Designing a minibinder for an HD domain protein

The target, an HD domain-containing protein from the Patescibacteria group (possibly a single domain of it): MEDFLKEVRKLAYGEIEKTKIPARMQVDFTTEIGKKLAKKLGANIDIVEAGTLLMDCMVGQAVNENRQKEHVQMGLEKTNELLEKSSLSEEEKENIRHCVLEHHGVEKFYSTESEICCNADCYKFISIEGFIITTRYTREMPFGDLIKLLKNKLEKKWNAISLDIVKKELTPQHQALLEVLKGLKG

The starting binder, 66 residues long: QSVVEEAASEFADELLEFDDDGDNAAVQERQQRRIEKVRRESGEDSDEDVAEAMRLFRLIKQLYIL

Folding the sequences together gives this model.
């Protein structure tokens, strides 16, 4: 596992440095949330770290190649390349694949770890800290357009939350962000 | 209000409006249309404006798909 995580970090941070997307601050925030949730729920912290780093690792390349809708599949292809070289069990490998595949939400999650990756992804837009991080790396967008997109993401990610502990934590933050957005043109 | 900001706003509005119809080819066509408009309206110094528009389109796409 430790050798595999070193390769995952090399890949994910290497892609961010190359393409500048996603913002490293956002990725690091999401991964730290995922690790905290894994600890609270007794899940495998290392699998969740791998999942949160891999799930968006090809977003920059997908945008560059105009393959935005395929970014999850591109991430899965890179994930499989790393898994095939690893000494992980088949159960661990399948779990990590599902962490990548399911991070935008599914009707039934493969594992606790795949569900955690999906819920950690939601913090990017629904938590106050995640929302502020997002505004910092998108600050060059025309303001009205940024607000419209943030409103859209807030609704989509709220509907993707599945864990009760996450819903409980984010409910007051979601309500506060809705009030902030009511005062903004967008 | 620059030609670049207008192109970015139109691109973002189209992404939000045509979410169900947003395959990669459709997104590329909309982007190309806006780039052609920027190039046409910016005159001879259009390469800088096109580069800025492409930078904004990358931000919009990233935010939209994350």
């Amino acid at each position: 596992m430790e050798d595999f995580l070193k390769e995952v970090r090399k890949l994910a941070y290497g892609e961010i440095e190359k393409t500048k997307i996603p913002a490293r601050m956002q990725v690091d925030f999401t991964t730290e949330i995922g690790k905290k949730l894994a600890k609270k729920l007794g899940a495998n912290i290392d699998i969740v770290e791998a999942g949160t780093l891999l799930m968006d690792c090809m977003v920059g390349q997908a945008v560059n190649e105009n393959r935005q809708k395929e970014h999850v599949q591109m991430g899965l292809e890179k994930t499989n390349e790393l898994l095939e070289k690893s000494s992980l069990s088949e159960e661990e490998k399948e779990n990590i694949r599902h962490c990548v595949l399911e991070h935008h939400g599914v009707e039934k999650f493969y594992s606790t770890e795949s569900e955690i990756c999906c819920n950690a992804d939601c913090y990017k837009f629904i938590s106050i800290e995640g929302f502020i991080i997002t505004t910092r790396y998108t600050r060059e967008m025309p303001f009205g357009d940024l607000i419209k997109l943030l409103k859209n993401k807030l609704e989509k990610k709220w509907n993707a939350i599945s864990l009760d502990i996450v819903k409980k934590e984010l409910t007051p933050q979601h309500q506060a962000l809705l009030e902030v957005l009511k005062g903004l043109k967008g | 209000q620059s030609v670049v900001e207008e192109a970015a706003s139109e691109f973002a509005d189209e992404l939000l409006e045509f979410d169900d119809d947003g395959d990669n080819a459709a997104v590329q066509e909309r982007q190309q249309r806006r780039i052609e408009k920027v190039r046409r309206e910016s005159g001879e110094d259009s390469d800088e404006d096109v580069a800025e528009a492409m930078r904004l389109f990358r931000l919009i796409k990233q935010l939209y798909i994350l």

The target's site combines nonpolar residues (Ile21, Val59, Phe125, Met141, Leu149), a polar stretch from Asn64 to His71, and a helix bearing Asp145 and several lysines. All structures and binding changes here are computed, not measured. Each round alters the reference, the best design so far. Replaced residues are always the binder's, and the partners they touch are the target's.

Round 1. Asn24 hydrogen-bonds to the target's backbone at Gln68 and Lys69, and Lys61 rests against Val63 and Gln68. Should we prioritize Asn24→Asp/Lys61→Arg?

Prediction: No particular reason to; binding is about the same, and the reference stays. Asp24 fits more closely against the polar stretch but sits near the like-charged Glu70, while Arg61 bonds to Val63's backbone. Gains and costs may cancel.

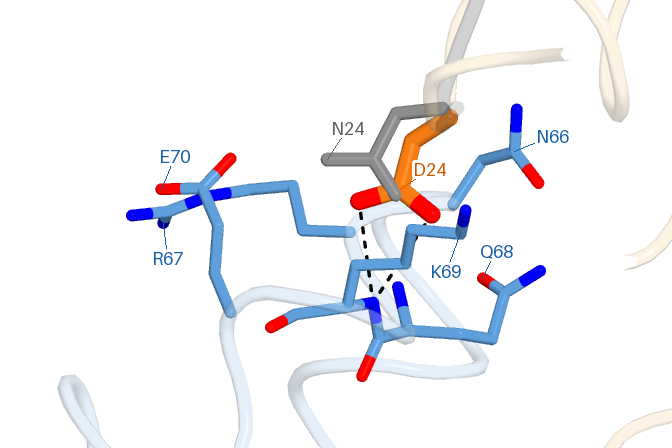
Asn24→Asp beside target Asn66 to Glu70, with the old side chain gray, the new one orange and the target's residues blue. The close-ups each come from a single predicted structure, whose polar contacts are dashed; the description keeps to bonds found in a majority of the models.

Round 2. Asn24 lies along the polar stretch, and Gln28 hydrogen-bonds to target Asn66. What is the net effect of Asn24→Asp/Gln28→His?

Prediction: A gain in binding, making this the reference. Asp24 adds a hydrogen bond to Gln68, and His28 leans on Asn66 without bonding. Aspartate may suit the nearby Arg67 and Lys69, but it brought no gain in round 1, so the credit stays with the pair.

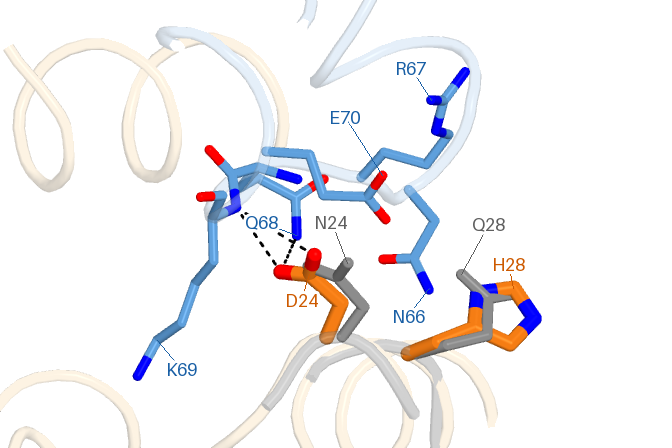
Asn24→Asp/Gln28→His with target Asn66 to Glu70.

Round 3. Ala12 sits against target Asp145. Arg58 lies over Ile21 and Val63, bonding to Asn64 and Thr19's backbone. Is the binder improved by Ala12→Arg/Arg58→Tyr?

Prediction: It appears not; binding worsens greatly. Arg12 forms a salt bridge with Asp145 but approaches the positive Lys148, and Tyr58 loses the Asn64 bond. Either repulsion or the lost bond could be responsible.

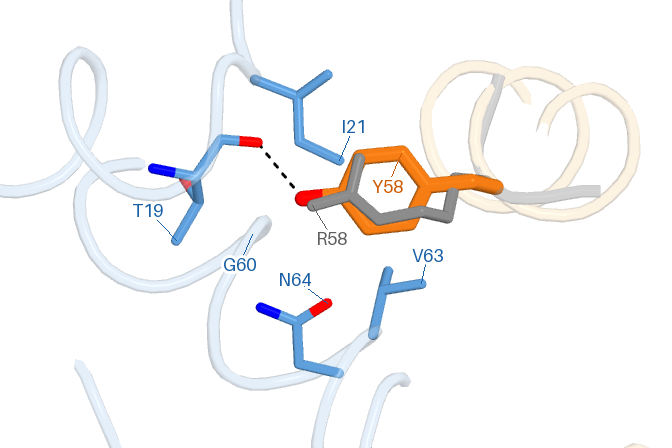
Arg58→Tyr with target Thr19, Ile21, Val63 and Asn64.

Round 4. Ser9 hydrogen-bonds to target Asp145, while Arg55 has no lasting partner. Does Ser9→His/Arg55→Asp bind worse than the reference?

Prediction: No, they are comparable, and the reference stays. His9 keeps the bond and adds contact with Asp145, while Asp55 finds no partner either. The interface probably changes too little to matter.

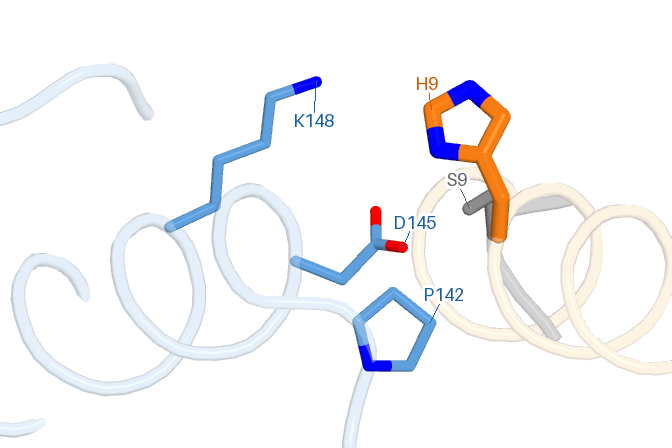
Ser9→His with target Pro142, Asp145 and Lys148.

Round 5. Asp13 forms a salt bridge with target Lys148. The binder's terminal Leu66 nestles among Pro22, Asp56, Val59 and Phe125. Does Asp13→Tyr/Leu66→Tyr deserve priority?

Prediction: No; binding falls sharply. Tyr13 gives up the salt bridge and gains no partner. Tyr66 reaches Gln26 but leaves Pro22, suggesting that a bulky ring sits differently in this pocket. Either change could contribute.

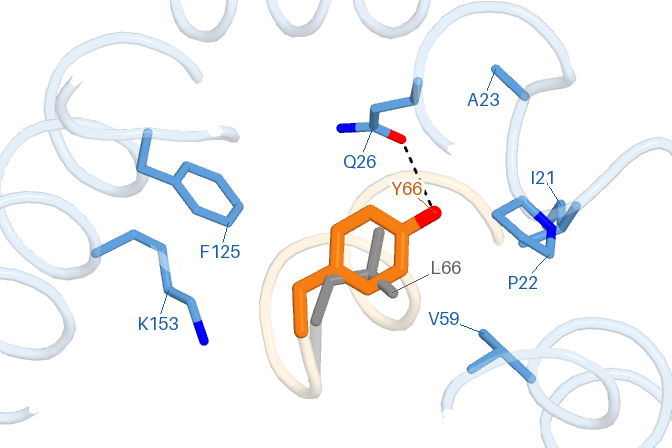
Leu66→Tyr with target Pro22, Gln26, Val59 and Phe125.

Round 6. Glu5 touches target Pro142, and His28 touches Asn66. What does Glu5→Tyr/His28→Phe do to binding overall?

Prediction: No net effect, so the reference holds. Tyr5 still meets Pro142, and Phe28 shifts toward Gln68 and Lys69. These positions seem to tolerate aromatic rings without profiting from them.

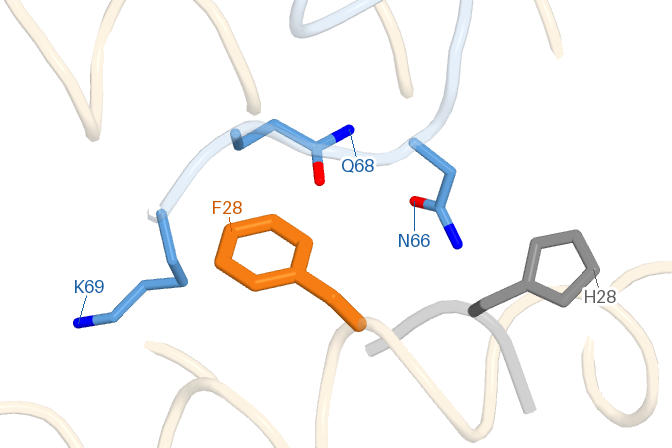
His28→Phe with target Asn66, Gln68 and Lys69.

Round 7. Asp23 has no regular partner, and Lys61 lies against target Val63 and Gln68. Is Asp23→Glu/Lys61→Arg an improvement?

Prediction: It appears not; binding worsens. Glu23 only grazes Lys69. Arg61 bonds to Val63, Asn66 and Gln68, yet the binder's Asp19 loses a salt bridge with target Lys156. Since Arg61 was tolerated in round 1, a disturbed binder loop is a plausible but unproven cause.

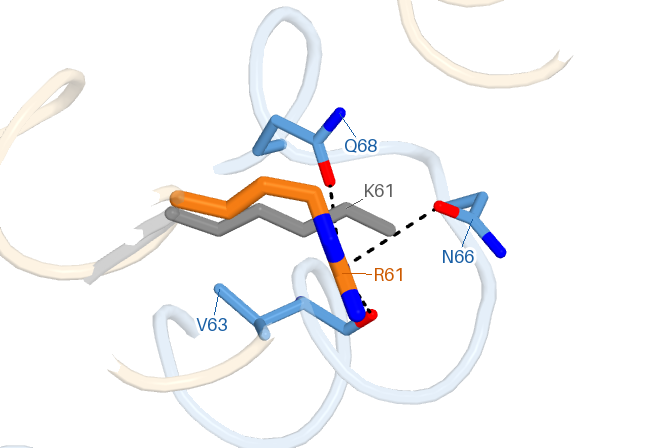
Lys61→Arg with target Val63, Asn66 and Gln68.

Round 8. Ala25 just brushes target Asn66, and Ile65 fits against Val59, Gln68 and His71. Is Ala25→Ser/Ile65→Val a worse binder than the reference?

Prediction: No, the two are comparable, and we keep the reference. Ser25 remains peripheral. Val65 no longer reaches Val59 but retains Gln68 and His71, so a smaller branched side chain apparently suffices.

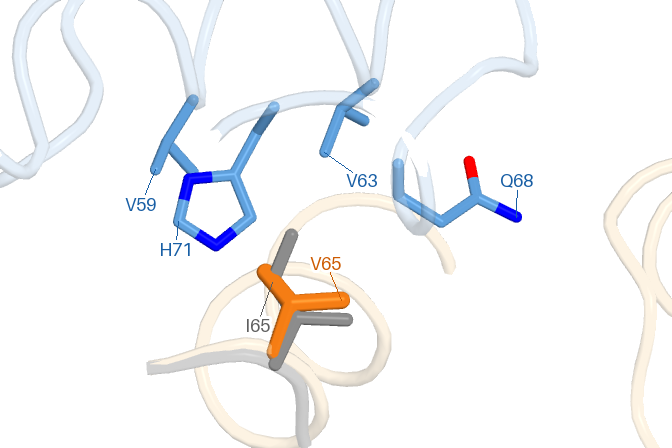
Ile65→Val with target Val59, Gln68 and His71.

Round 9. Ser9 bonds to target Asp145, Glu14 has no steady partner, and Gln62 lies against Ile21 and Tyr137. Should we prioritize Ser9→Ala/Glu14→Leu/Gln62→Met?

Prediction: Yes; binding rises, and all three enter the reference. Ala9 keeps a backbone-mediated bond with Asp145, Leu14 stays clear of the target, and Met62 adds Pro22. The binder's Leu59 also gains Thr138 and Glu140 as neighbors. Methionine plausibly suits its nonpolar surroundings better than an amide does, though its share is not isolated.

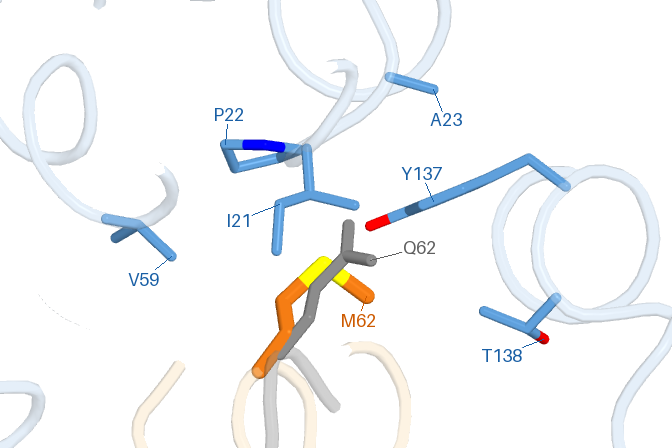
Gln62→Met with target Ile21, Pro22 and Tyr137.

Round 10. In this reference, Arg55 forms a salt bridge with target Glu140, and Leu66 rests on Val59 and Phe125. What is the net effect of Arg55→Lys/Leu66→Lys?

Prediction: A large loss of binding. The variant has no reliable placement, so its contacts are unknown. Lys55 preserves a charge, whereas Lys66 would bring one against nonpolar residues, making it the likelier culprit.

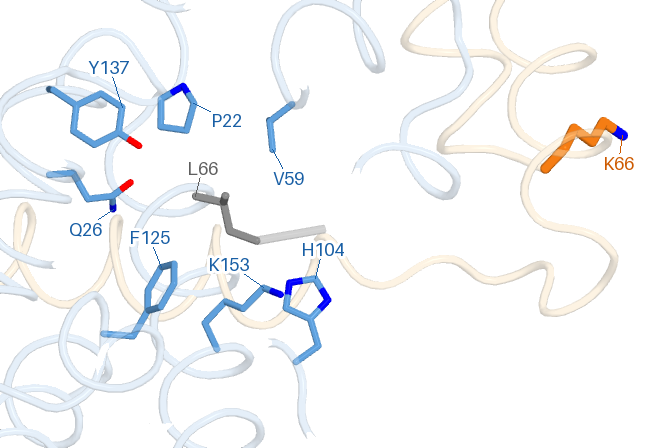
Leu66→Lys, overlaid on the reference's pose, with target Val59, Phe125 and Lys153.

Round 11. Arg55 pairs with target Glu140, and Arg58 bonds to Thr19 and Asn64. Is the binder improved by Arg55→Tyr/Arg58→Ile?

Prediction: It appears not; binding is far weaker, and the docking is uncertain. Tyrosine cannot form the salt bridge, and isoleucine's side chain cannot hydrogen-bond. Round 4 tolerated losing Arg55, albeit before that bridge appeared, so suspicion leans toward position 58.

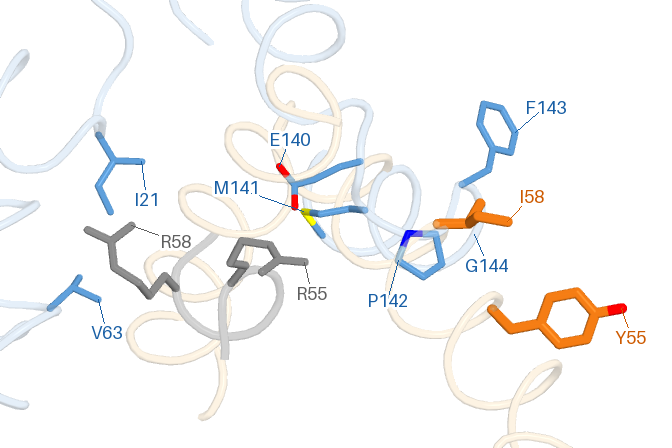
Arg55→Tyr/Arg58→Ile, overlaid on the reference's pose, with target Ile21, Val63 and Glu140.

Round 12. Arg58 spans target Thr19, Ile21, Val63 and Asn64; Lys61 touches Val63; Leu66 meets Val59 and Phe125. Does Arg58→Asn/Lys61→Thr/Leu66→Met bind worse than the reference?

Prediction: Yes, much worse. Thr61 and Met66 keep their predecessors' neighbors and add Gln68 and Pro22, respectively. Asn58 retains only Val63, so losing arginine's reach is the most visible explanation, though not an isolated one.

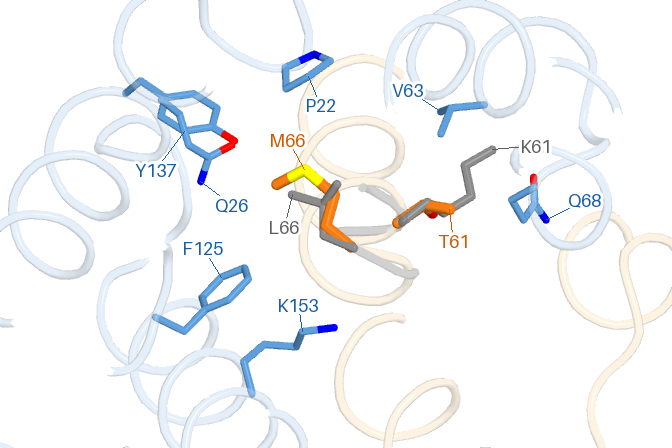
Lys61→Thr/Leu66→Met with target Pro22, Val63, Gln68 and Phe125.

Round 13. Leu63 sits among target Phe125, Thr138, Met141 and Leu149. Ile65 and Leu66 both touch Val59. Should Leu63→Met/Ile65→Met/Leu66→Gln be a priority?

Prediction: No; binding drops steeply, and no dependable pose emerges. Exchanging branched side chains for flexible ones, including a polar glutamine, may loosen the fit of the binder's tip.

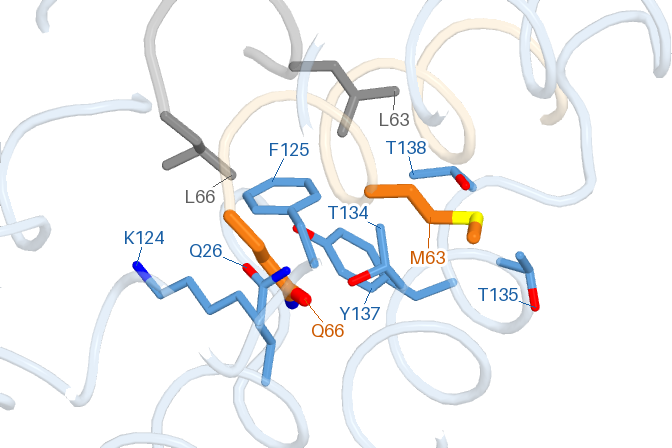
Leu63→Met/Leu66→Gln, overlaid on the reference's pose, with target Gln26, Phe125 and Thr138.

Round 14. Asp19 forms a salt bridge with target Lys156, and Ile65 contacts Val59, Gln68 and His71. What is the overall effect of Asp19→Glu/Ile65→His?

Prediction: A large net loss, with the binder's position left in doubt. Glu19 keeps its charge but lengthens the side chain. His65 may be too polar or awkwardly shaped for a spot that accepted valine.

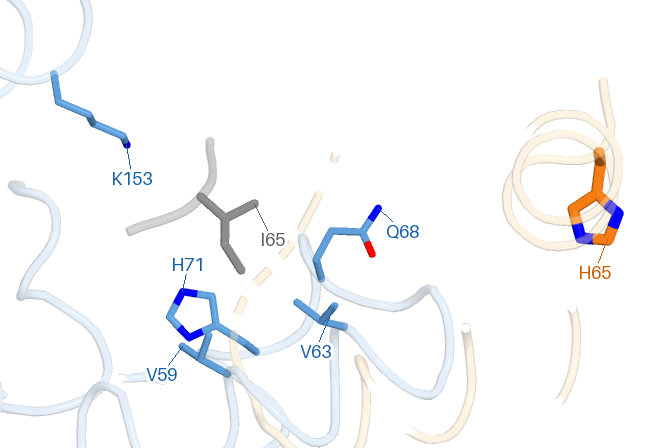
Ile65→His, overlaid on the reference's pose, with target Val59, Gln68 and His71.

Round 15. Gly22 bonds through its backbone to target Lys69, and Leu56 lies against Glu140 and Pro142. Is the binder improved by Gly22→Leu/Leu56→Tyr?

Prediction: It appears so, and both join the reference. Leu22 preserves the backbone bond, while Tyr56 extends to Met141. The binder's His28 and Lys61 also gain bonds to target Asn66, though some other contacts lapse. A broad ring may cover the Glu140 to Pro142 loop better, but the replacements cannot be separated.

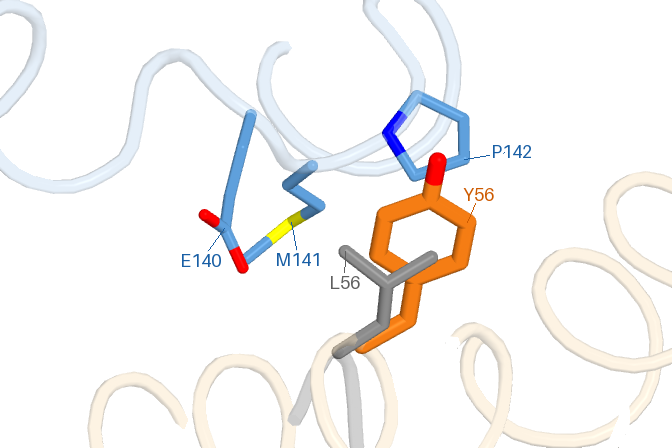
Leu56→Tyr with target Glu140, Met141 and Pro142.

The best design carries the replacements from rounds 2, 9 and 15. It has a confidently modelled interface and is predicted to bind far better than the start.

Its sequence: QSVVEEAAAEFADLLLEFDDDLDDAAVHERQQRRIEKVRRESGEDSDEDVAEAMRYFRLIKMLYIL

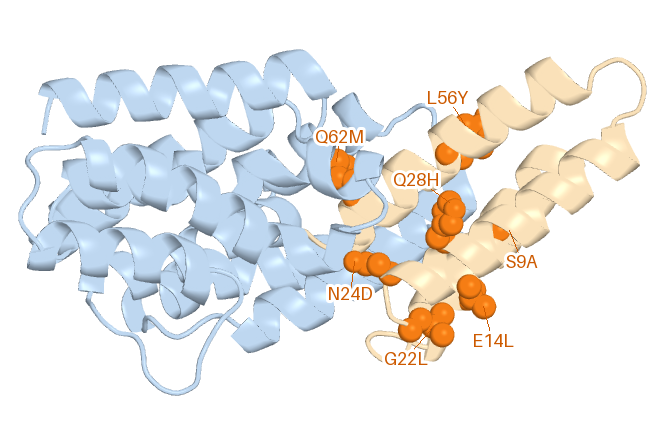
The final complex, with the target pale blue, the binder pale orange and side chains that differ from the start as orange spheres.

What does this target want? The predictions favor an interface carried by the binder's third helix and tip: Leu59, Ile60, Met62, Leu63 and Leu66 against the target's nonpolar residues, isoleucine or valine at 65, and Tyr56 over the loop around Met141. They also favor a long hydrogen-bonding arginine at 58, reaching target Thr19 and Asn64. Around this core, the binder's Asp13, Asp19 and Arg55 pair with target Lys148, Lys156 and Glu140, while Asp24 and His28 meet the polar stretch.

Binder positions 5, 9, 25 and 28 look tolerant. The predictions argue against replacing Arg58 or Leu66, or putting histidine at 65. Every such variant fared much worse, although each carried other replacements too.